# A minibinder against a YdhG-like protein from Thermosyntropha

The target was a YdhG-like domain-containing protein from Thermosyntropha, and the sequence used may represent just one domain. The site lay along its β-strands and neighbouring loops.

Target sequence: MDLSRLLAQKHLYSEERLVEECHTLISRLYPGLAVRWAKIYGKRWAFIKGNQEGLSLHAEKYQLSPHIGIILDNPEAISPEDKKELLAALKECFNHGTG

Starting minibinder, 94 residues: MLKEEMKKIFEEEVEKQIPKVLEIIKKYDAKKFSYFKRIPFGEYKIDIEIEKDNDNYEVVFIVIKDGKIFYEKTLYINKEKGIIKTEKKFPVYQ

Predicted starting complex, target first:
Amino acid sequence: MDLSRLLAQKHLYSEERLVEECHTLISRLYPGLAVRWAKIYGKRWAFIKGNQEGLSLHAEKYQLSPHIGIILDNPEAISPEDKKELLAALKECFNHGTG
Amino acid sequence: MLKEEMKKIFEEEVEKQIPKVLEIIKKYDAKKFSYFKRIPFGEYKIDIEIEKDNDNYEVVFIVIKDGKIFYEKTLYINKEKGIIKTEKKFPVYQ
């Protein structure tokens, strides 16, 4: 499954399944990137998938939807250009859309 | 529904983690860092998050099962004063 196909099929997936598929894809595309996924409860981010222990000097958090966030523990491991493209695609994946 | 006996168990298991967190805080000298660790606890998990900003630390403990939060404790720690504030709650998240 590649990102374009995942975007085309996103409505077939629950948010939990979409996190699983996106995580697998990111691990394949950016194997050095340390990623955690969280469910958002108001201001609280609760871990759901990713590395279960880590120290980060420059962790970056990005909200992808009202309920799903991604945390990059080592954002320096991905170029700024690739990061921008990835985050845009992920936000589209988890966005219920505006027409 | 969360029974009172389970609330006590969650609090006790989180309290066991506090000394370990204090050791982690003393160990790392960077001005800013984030730390995350998930600890198994039967069918639950205890997630520990530490956020440091200079002399101030925010430590969050979350007891969670199947994507639902059952207990939350937050410590606000200052490097010189120690724990300066504690908050806890038993949320009813879905």

All structures and effects on binding described here were computed, and none was tested by experiment.

At the start, the binder's first strand paired with the target backbone, joining binder S34, F36 and R38 to target S56, G54 and Q52, respectively. Binder Y28, F33 and Y35 gathered around target L55, while the third and fourth strands covered target Y41, R44 and A46. Each trial was made on the best design so far and compared with it.

## The first two strands and their neighbours

Trial 1 changed D to Q at position 47, in the binder's second strand. According to the prediction, this variant bound better than the starting design. The aspartate had only grazed target F47, whereas glutamine rested against it and hydrogen-bonded to the backbone of target W45 and F47. A longer, neutral side chain able to donate hydrogen bonds probably suited this exposed backbone. The mutation was carried forward.

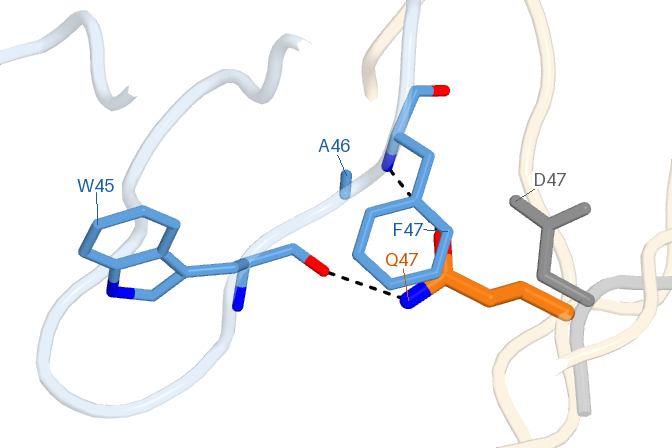
D to Q at position 47, with the old side chain in gray, the new one in orange, and target W45, A46 and F47 in blue. These views use one predicted model apiece and draw its polar contacts as dashes; a bond that most other predictions lack is treated as absent in the text.

Trial 2 combined Y to F at position 35, F to Y at 36, I to T at 64 and I to K at 69. The set was predicted to be strongly affinity-reducing and was dropped. Binder F35 lacked the hydroxyl that had bonded to target E53, although Y36 gained a hydrogen bond to target D73. Binder T64 scarcely reached target A46, and K69 kept target Y41 but lost R44 and A46. No single mutation could be blamed.

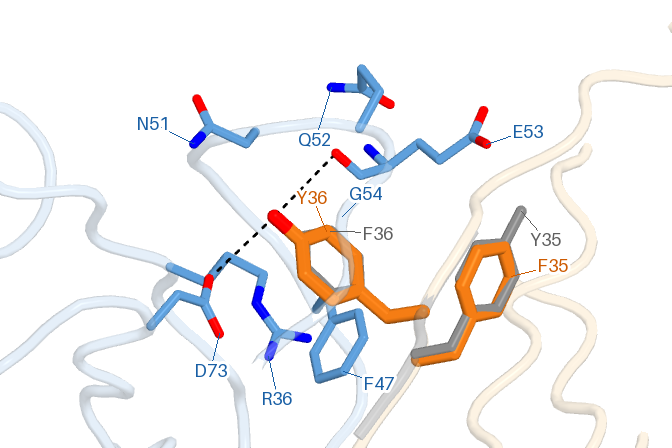
F to Y at position 36 and Y to F at 35, with target residues including R36, F47, E53 and D73.

Trial 3 changed E to Y at position 49, in the second strand. The computed verdict was a severely impaired binder. The glutamate had lain against target F47 and formed a salt bridge with target K61. The tyrosine variant could not be placed reliably on the target, so there were no new contacts to interpret. Binder E49 stayed.

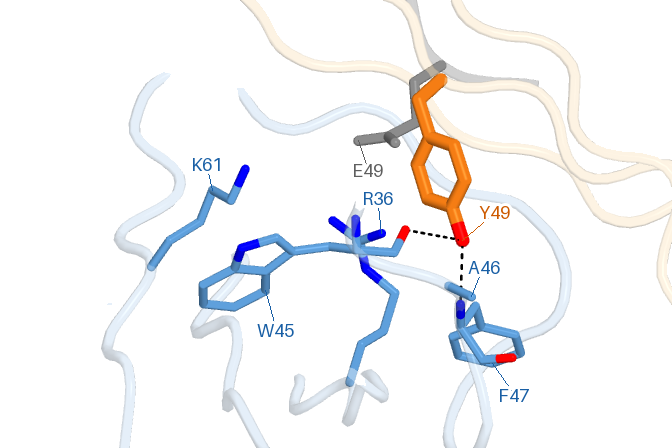
E to Y at position 49, with target R36, W45, A46, F47 and K61.

Trial 4 made F to Y at position 36 on its own. The variant was predicted to bind about as well as the best design so far. This first-strand ring kept its neighbours, including target R36, F47 and Q52, and its hydroxyl added a hydrogen bond to target D73. That bond may only have repaid the cost of taking polar groups out of water. Binder F36 was retained.

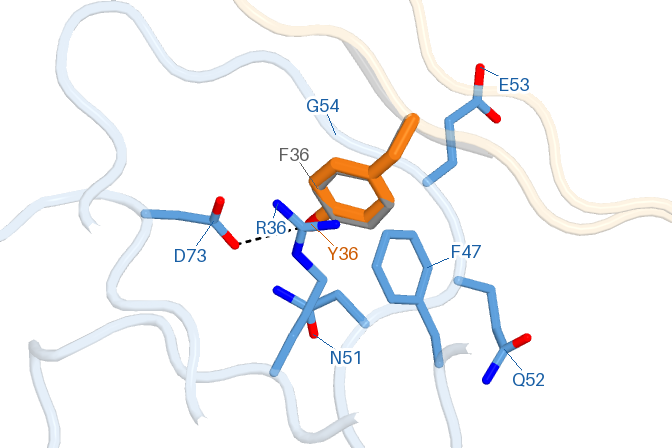
F to Y at position 36, with target residues including R36, F47, Q52 and D73.

Trial 5 combined A to R at position 30, S to T at 34, Q to R at 47 and I to L at 64. The modelled effect was strongly affinity-reducing, and none was kept. Previously, binder S34 and Q47 had bonded to the target backbone, I64 had met target A46, and A30 had brushed target L57. The variant had no dependable binding arrangement, which left the cause unresolved.

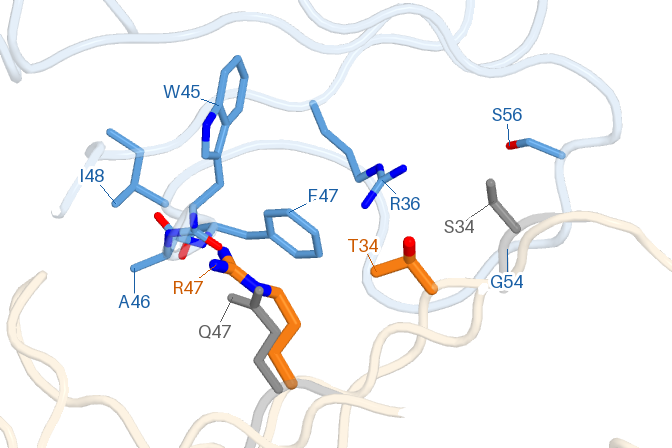
S to T at position 34 and Q to R at 47, overlaid on the earlier design's pose, with target residues including W45, F47 and S56.

Trial 6 combined A to V at position 30, R to I at 38, Q to D at 47 and E to F at 49. The predicted verdict was an impaired binder, and the set was discarded. Binder V30 remained peripheral, while I38 sat against target F47 and Q52 without arginine's side-chain hydrogen bonds. Binder D47 bonded to the backbone of target F47 but not W45, and F49 gave up the salt bridge to target K61. Undoing the first trial plausibly contributed, though its share was not isolated.

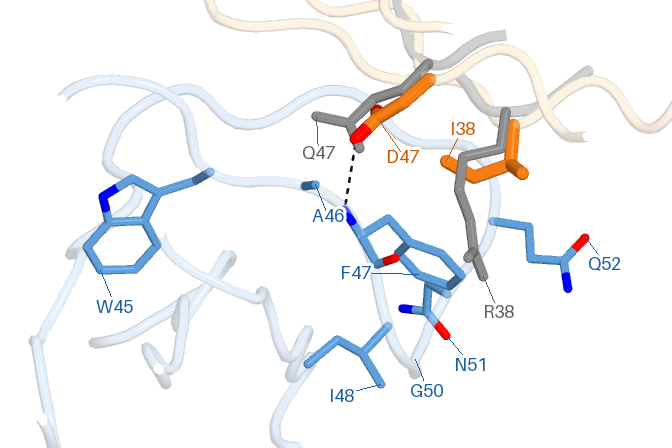
R to I at position 38 and Q to D at 47, with target residues including W45, F47 and Q52.

## The surface around target A46 and F47

Trial 7 changed I to E at position 64, in the third strand. According to the prediction, it bound worse than the best design so far. Isoleucine had covered target A46, but glutamate found no lasting partner, and binder I62 also lost touch with that alanine. A carboxylate was probably a poor match for this small nonpolar patch, and the mutation was dropped.

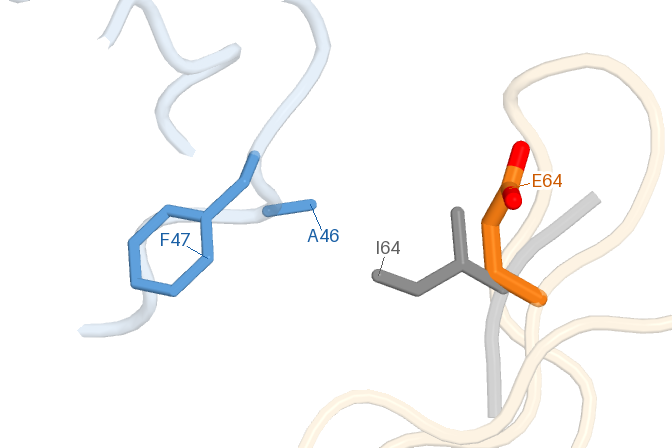
I to E at position 64, with target A46 and F47.

Trial 8 changed F to W at position 36 and was computed to be roughly affinity-neutral. The larger ring traded contact with target F47 and Q52 for L55 and D73, and it hydrogen-bonded to the backbone of target N51. Pairing with target G54 survived. The position appeared to accept various aromatic rings, and phenylalanine stayed.

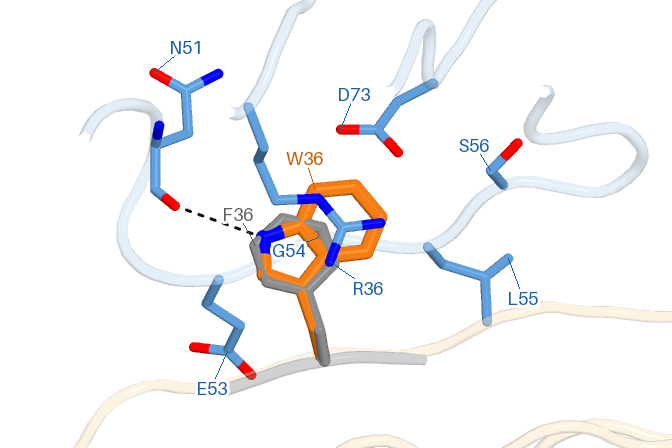
F to W at position 36, with target residues including R36, N51, G54, L55 and D73.

Trial 9 changed Q to W at position 47. The modelled verdict was a severely impaired binder. Tryptophan leaned on target R36 and F47 but lost glutamine's hydrogen bonds to the target backbone. Binder F36 and E49 also came away from target F47, and binder I64 from target A46. The bulky ring seemed to sacrifice polar recognition and disturb its neighbours, so glutamine remained.

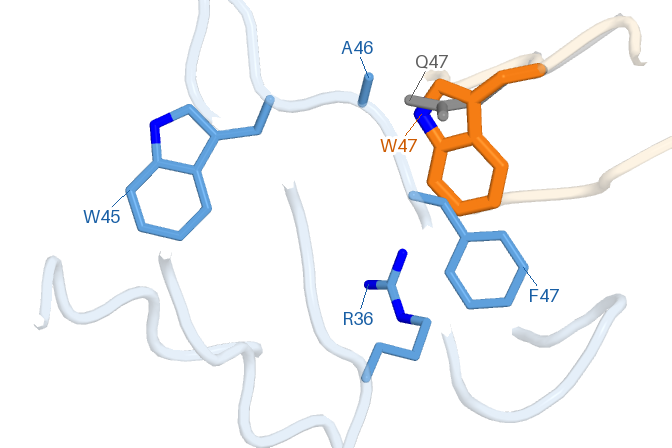
Q to W at position 47, with target R36, W45, A46 and F47.

Trial 10 changed E to D at position 49. Predicted binding was essentially unchanged, and the mutation was not adopted. The shorter acid lost the contact with target F47 and the salt bridge to target K61, and only skimmed target R36. That bridge therefore looked dispensable. The earlier tyrosine result more likely reflected added bulk or the loss of negative charge near these basic residues.

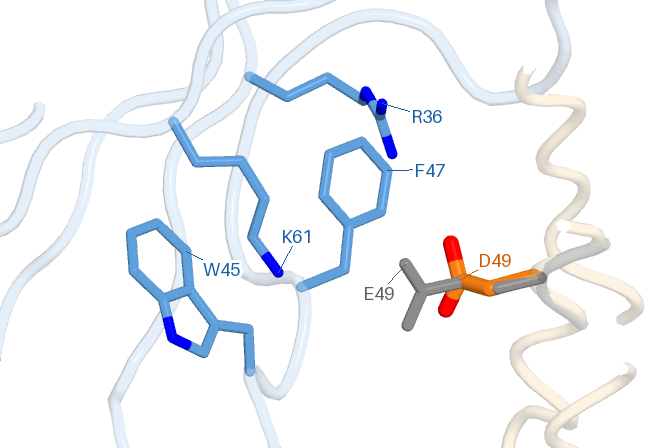
E to D at position 49, with target R36, W45, F47 and K61.

Trial 11 changed R to L at position 38, in the first strand, and was predicted to be affinity-enhancing. Arginine's side-chain hydrogen bonds to target Q52 and the F47 backbone disappeared, but leucine nestled against both residues and preserved the strand pairing. Salt bridges appeared from binder K37 to target E53 and from binder E49 to target R36, although binder F36 lost some packing. A compact hydrophobic group may have suited the target's F47 ring better than a flexible cation. The mutation was carried forward alongside Q47.

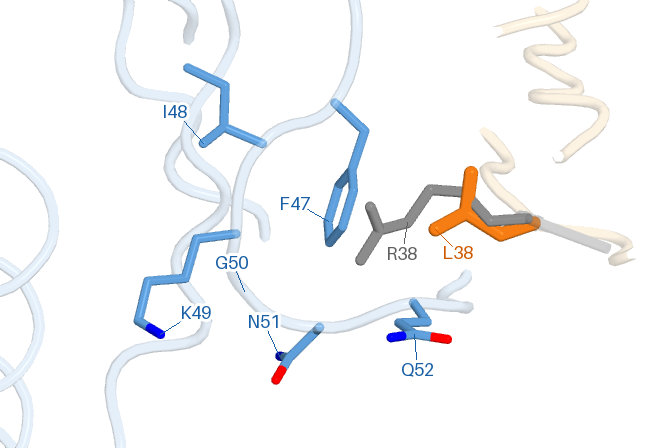
R to L at position 38, with the target stretch from F47 to Q52.

Trial 12 changed I to L at position 64. The computed verdict was an equivalent binder. Isoleucine by now made only glancing contact with target A46 and F47. Leucine settled onto A46, while binder I62 shifted from that alanine to target R44. The packing seemed merely to have been redistributed, and the mutation was not adopted from this trial.

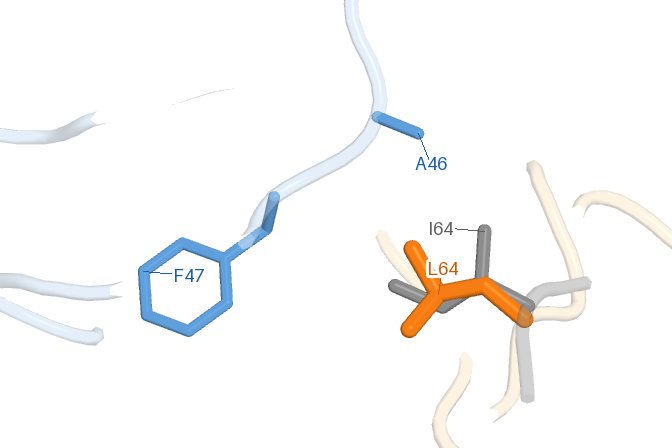
I to L at position 64, with target A46 and F47.

## The paired strand and the flank at target Y41 and R44

Trial 13 changed K to V at position 37, in the first strand. The variant was predicted to bind worse than the best design so far. Lysine had lain along target E53 and formed a salt bridge with it, whereas valine made no sustained contact. Binder Y35 also lost its hold on target E53 and G54. New contacts with target L57 and R36 apparently did not compensate, and lysine stayed.

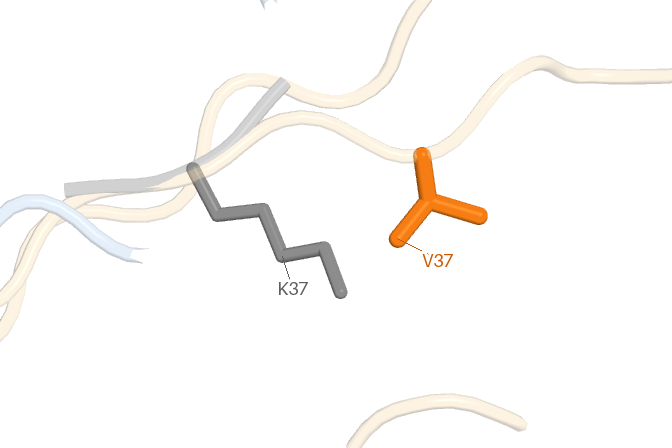
K to V at position 37, with the old binder overlaid on the new pose and no target residue near enough to draw.

Trial 14 changed Q to N at position 94, the binder's C-terminus, and was modelled as affinity-neutral. Glutamine had only brushed target Y41, and the shorter asparagine had no consistent partner. Little seemed to depend on that marginal contact, and glutamine was retained.

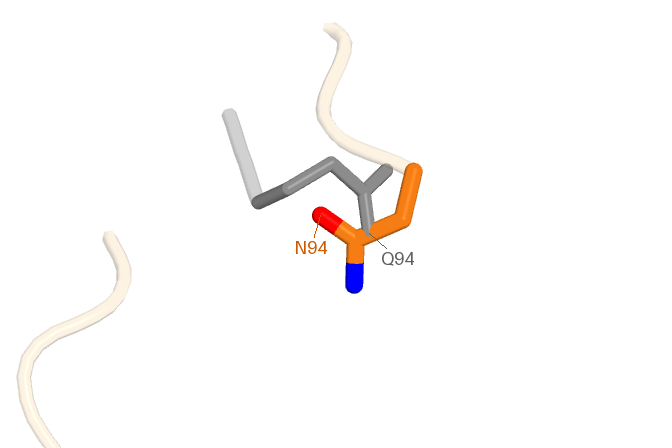
Q to N at position 94, with the old binder overlaid on the new pose and no target residue within drawing range.

Trial 15 combined Y to H at position 35, K to E at 37, E to L at 49 and I to T at 64. The predicted verdict was a severely impaired binder. Binder H35 lost the hydrogen bond to target E53, and E37 placed a like charge beside that acid. Binder L49 lost the salt bridges to target R36 and K61, while T64 hardly met target A46. Poorer charge matching was a plausible cause, but the effects could not be separated. All were discarded.

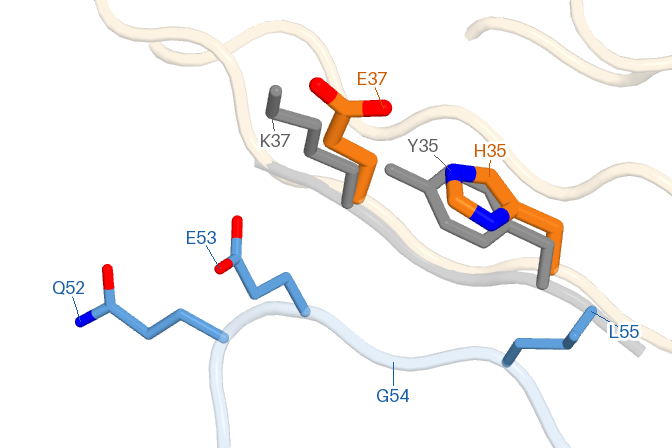
Y to H at position 35 and K to E at 37, with target Q52, E53, G54 and L55.

Trial 16 changed L to Y at position 38. According to the prediction, it bound worse than the best design so far. Tyrosine preserved leucine's contacts and added packing and a hydrogen bond with target R36. However, the salt bridges from binder K37 to target E53 and from binder E49 to target K61 vanished. The larger side chain may have unsettled the surrounding fit, and leucine stayed.

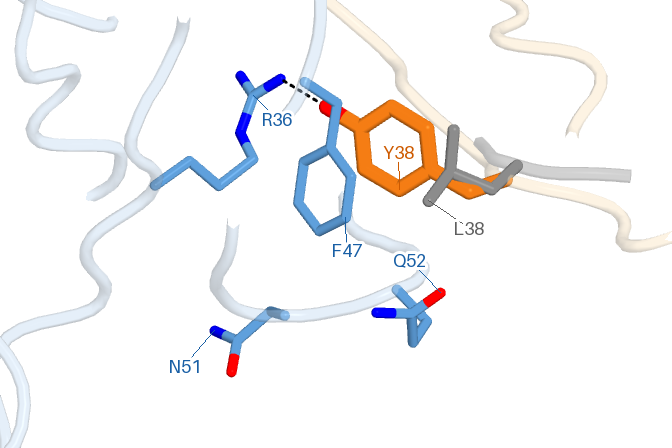
L to Y at position 38, with target R36, F47, N51 and Q52.

Trial 17 combined Y to H at position 28, K to E at 37, E to D at 72 and Y to A at 93. The set was computed to be about affinity-neutral and was not kept. Binder H28 still met target L55 and D72 still formed a salt bridge with target R44, while A93 lost target Y41. Binder E37 and Y35 both disengaged from target E53. The contacts did not explain why this was tolerated when valine at 37 was not, so the E53 salt bridge could not be called essential.

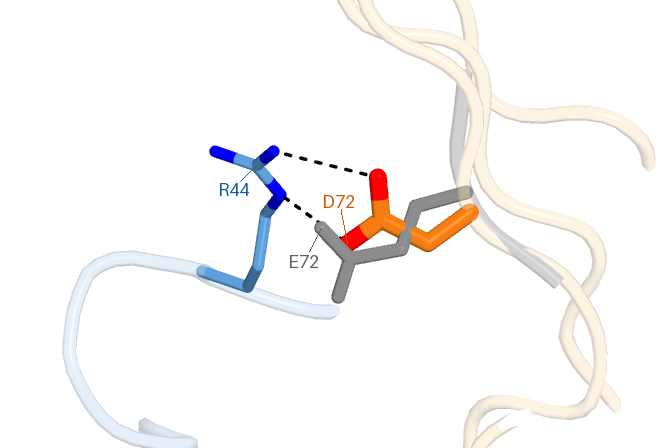
E to D at position 72, with target R44.

Trial 18 combined F to L at position 36, I to H at 69, Y to L at 93 and Q to I at 94. The modelled verdict was a severely impaired binder, and the set was dropped. Binder F36 had sat among target R36, F47 and Q52, while the other residues had bordered target Y41. No trustworthy placement emerged for the variant, so changes at either patch could have been responsible.

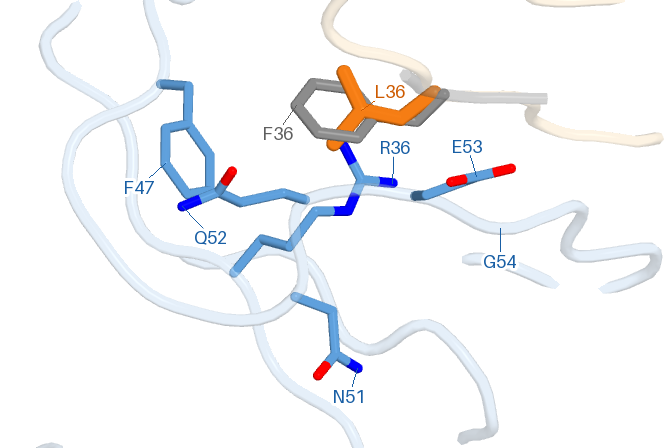
F to L at position 36, with target residues including R36, F47, Q52 and G54.

Trial 19 combined S to Y at position 34, I to L at 62, I to L at 64 and K to E at 88. The variant was predicted to bind better than the best design so far. Serine had offered only backbone pairing with target S56. Tyrosine kept this, lay against target R36, H58 and A59, and hydrogen-bonded to R36, which lost its salt bridge to binder E49. Binder L62 moved from target A46 to R44, L64 covered target A46 and F47, and position 88 stayed out of contact. The tyrosine's added surface was a plausible contributor, but only the mutation at 64 had been tried alone, with a neutral result. The whole set was kept.

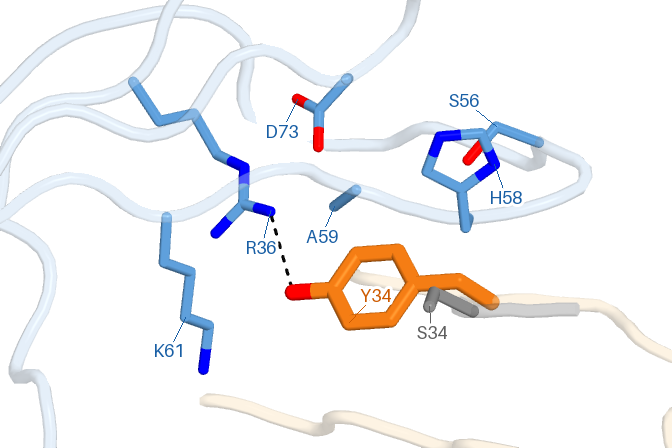
S to Y at position 34, with target residues including R36, S56, H58 and A59.

## The whole interface

The design from trial 19 was the best overall and was predicted to bind far better than the start, with a confidently modelled interface. It carried S to Y at position 34, R to L at 38, D to Q at 47, I to L at 62 and 64, and K to E at 88.

Final sequence: MLKEEMKKIFEEEVEKQIPKVLEIIKKYDAKKFYYFKLIPFGEYKIQIEIEKDNDNYEVVFLVLKDGKIFYEKTLYINKEKGIIKTEEKFPVYQ

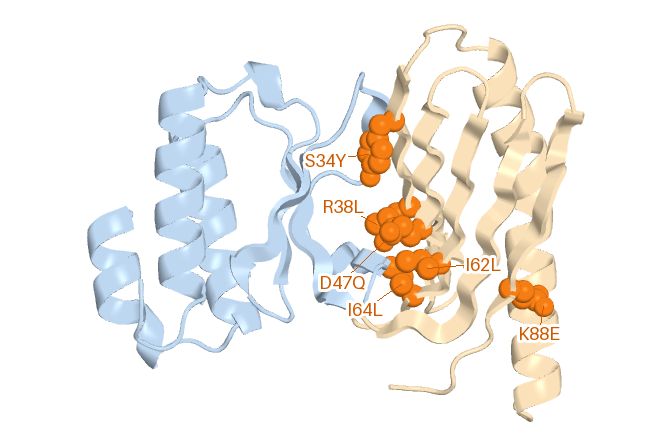
The final complex, with the target in pale blue, the binder in pale orange and side chains that differ from the start as orange spheres.

The predictions favored a first strand that paired with target S56, G54 and Q52 through binder positions 34, 36 and 38. The clearest individual preferences were leucine at 38, against target F47 and Q52, and glutamine at 47, bonding to the backbone of target W45 and F47. Binder position 36 accepted F, Y or W, position 49 either acid, and position 64 isoleucine or leucine. Lysine was favored over valine at 37, although its charge was not always needed. Tyrosines at 34 and 35 had support only from combined mutations. The final model also placed a hydrophobic residue at 69 against target Y41 and A46, and an acid at 72 against target R44, though neither position was varied alone.

The predictions disfavored large aromatics at binder positions 38, 47 and 49, and an acid at 64. An extra hydrogen bond did not by itself ensure better predicted binding. The models favored side chains that fitted closely around target A46 and F47 while leaving the hydrogen bonds to the target's W45 and F47 backbone and the strand pairing intact.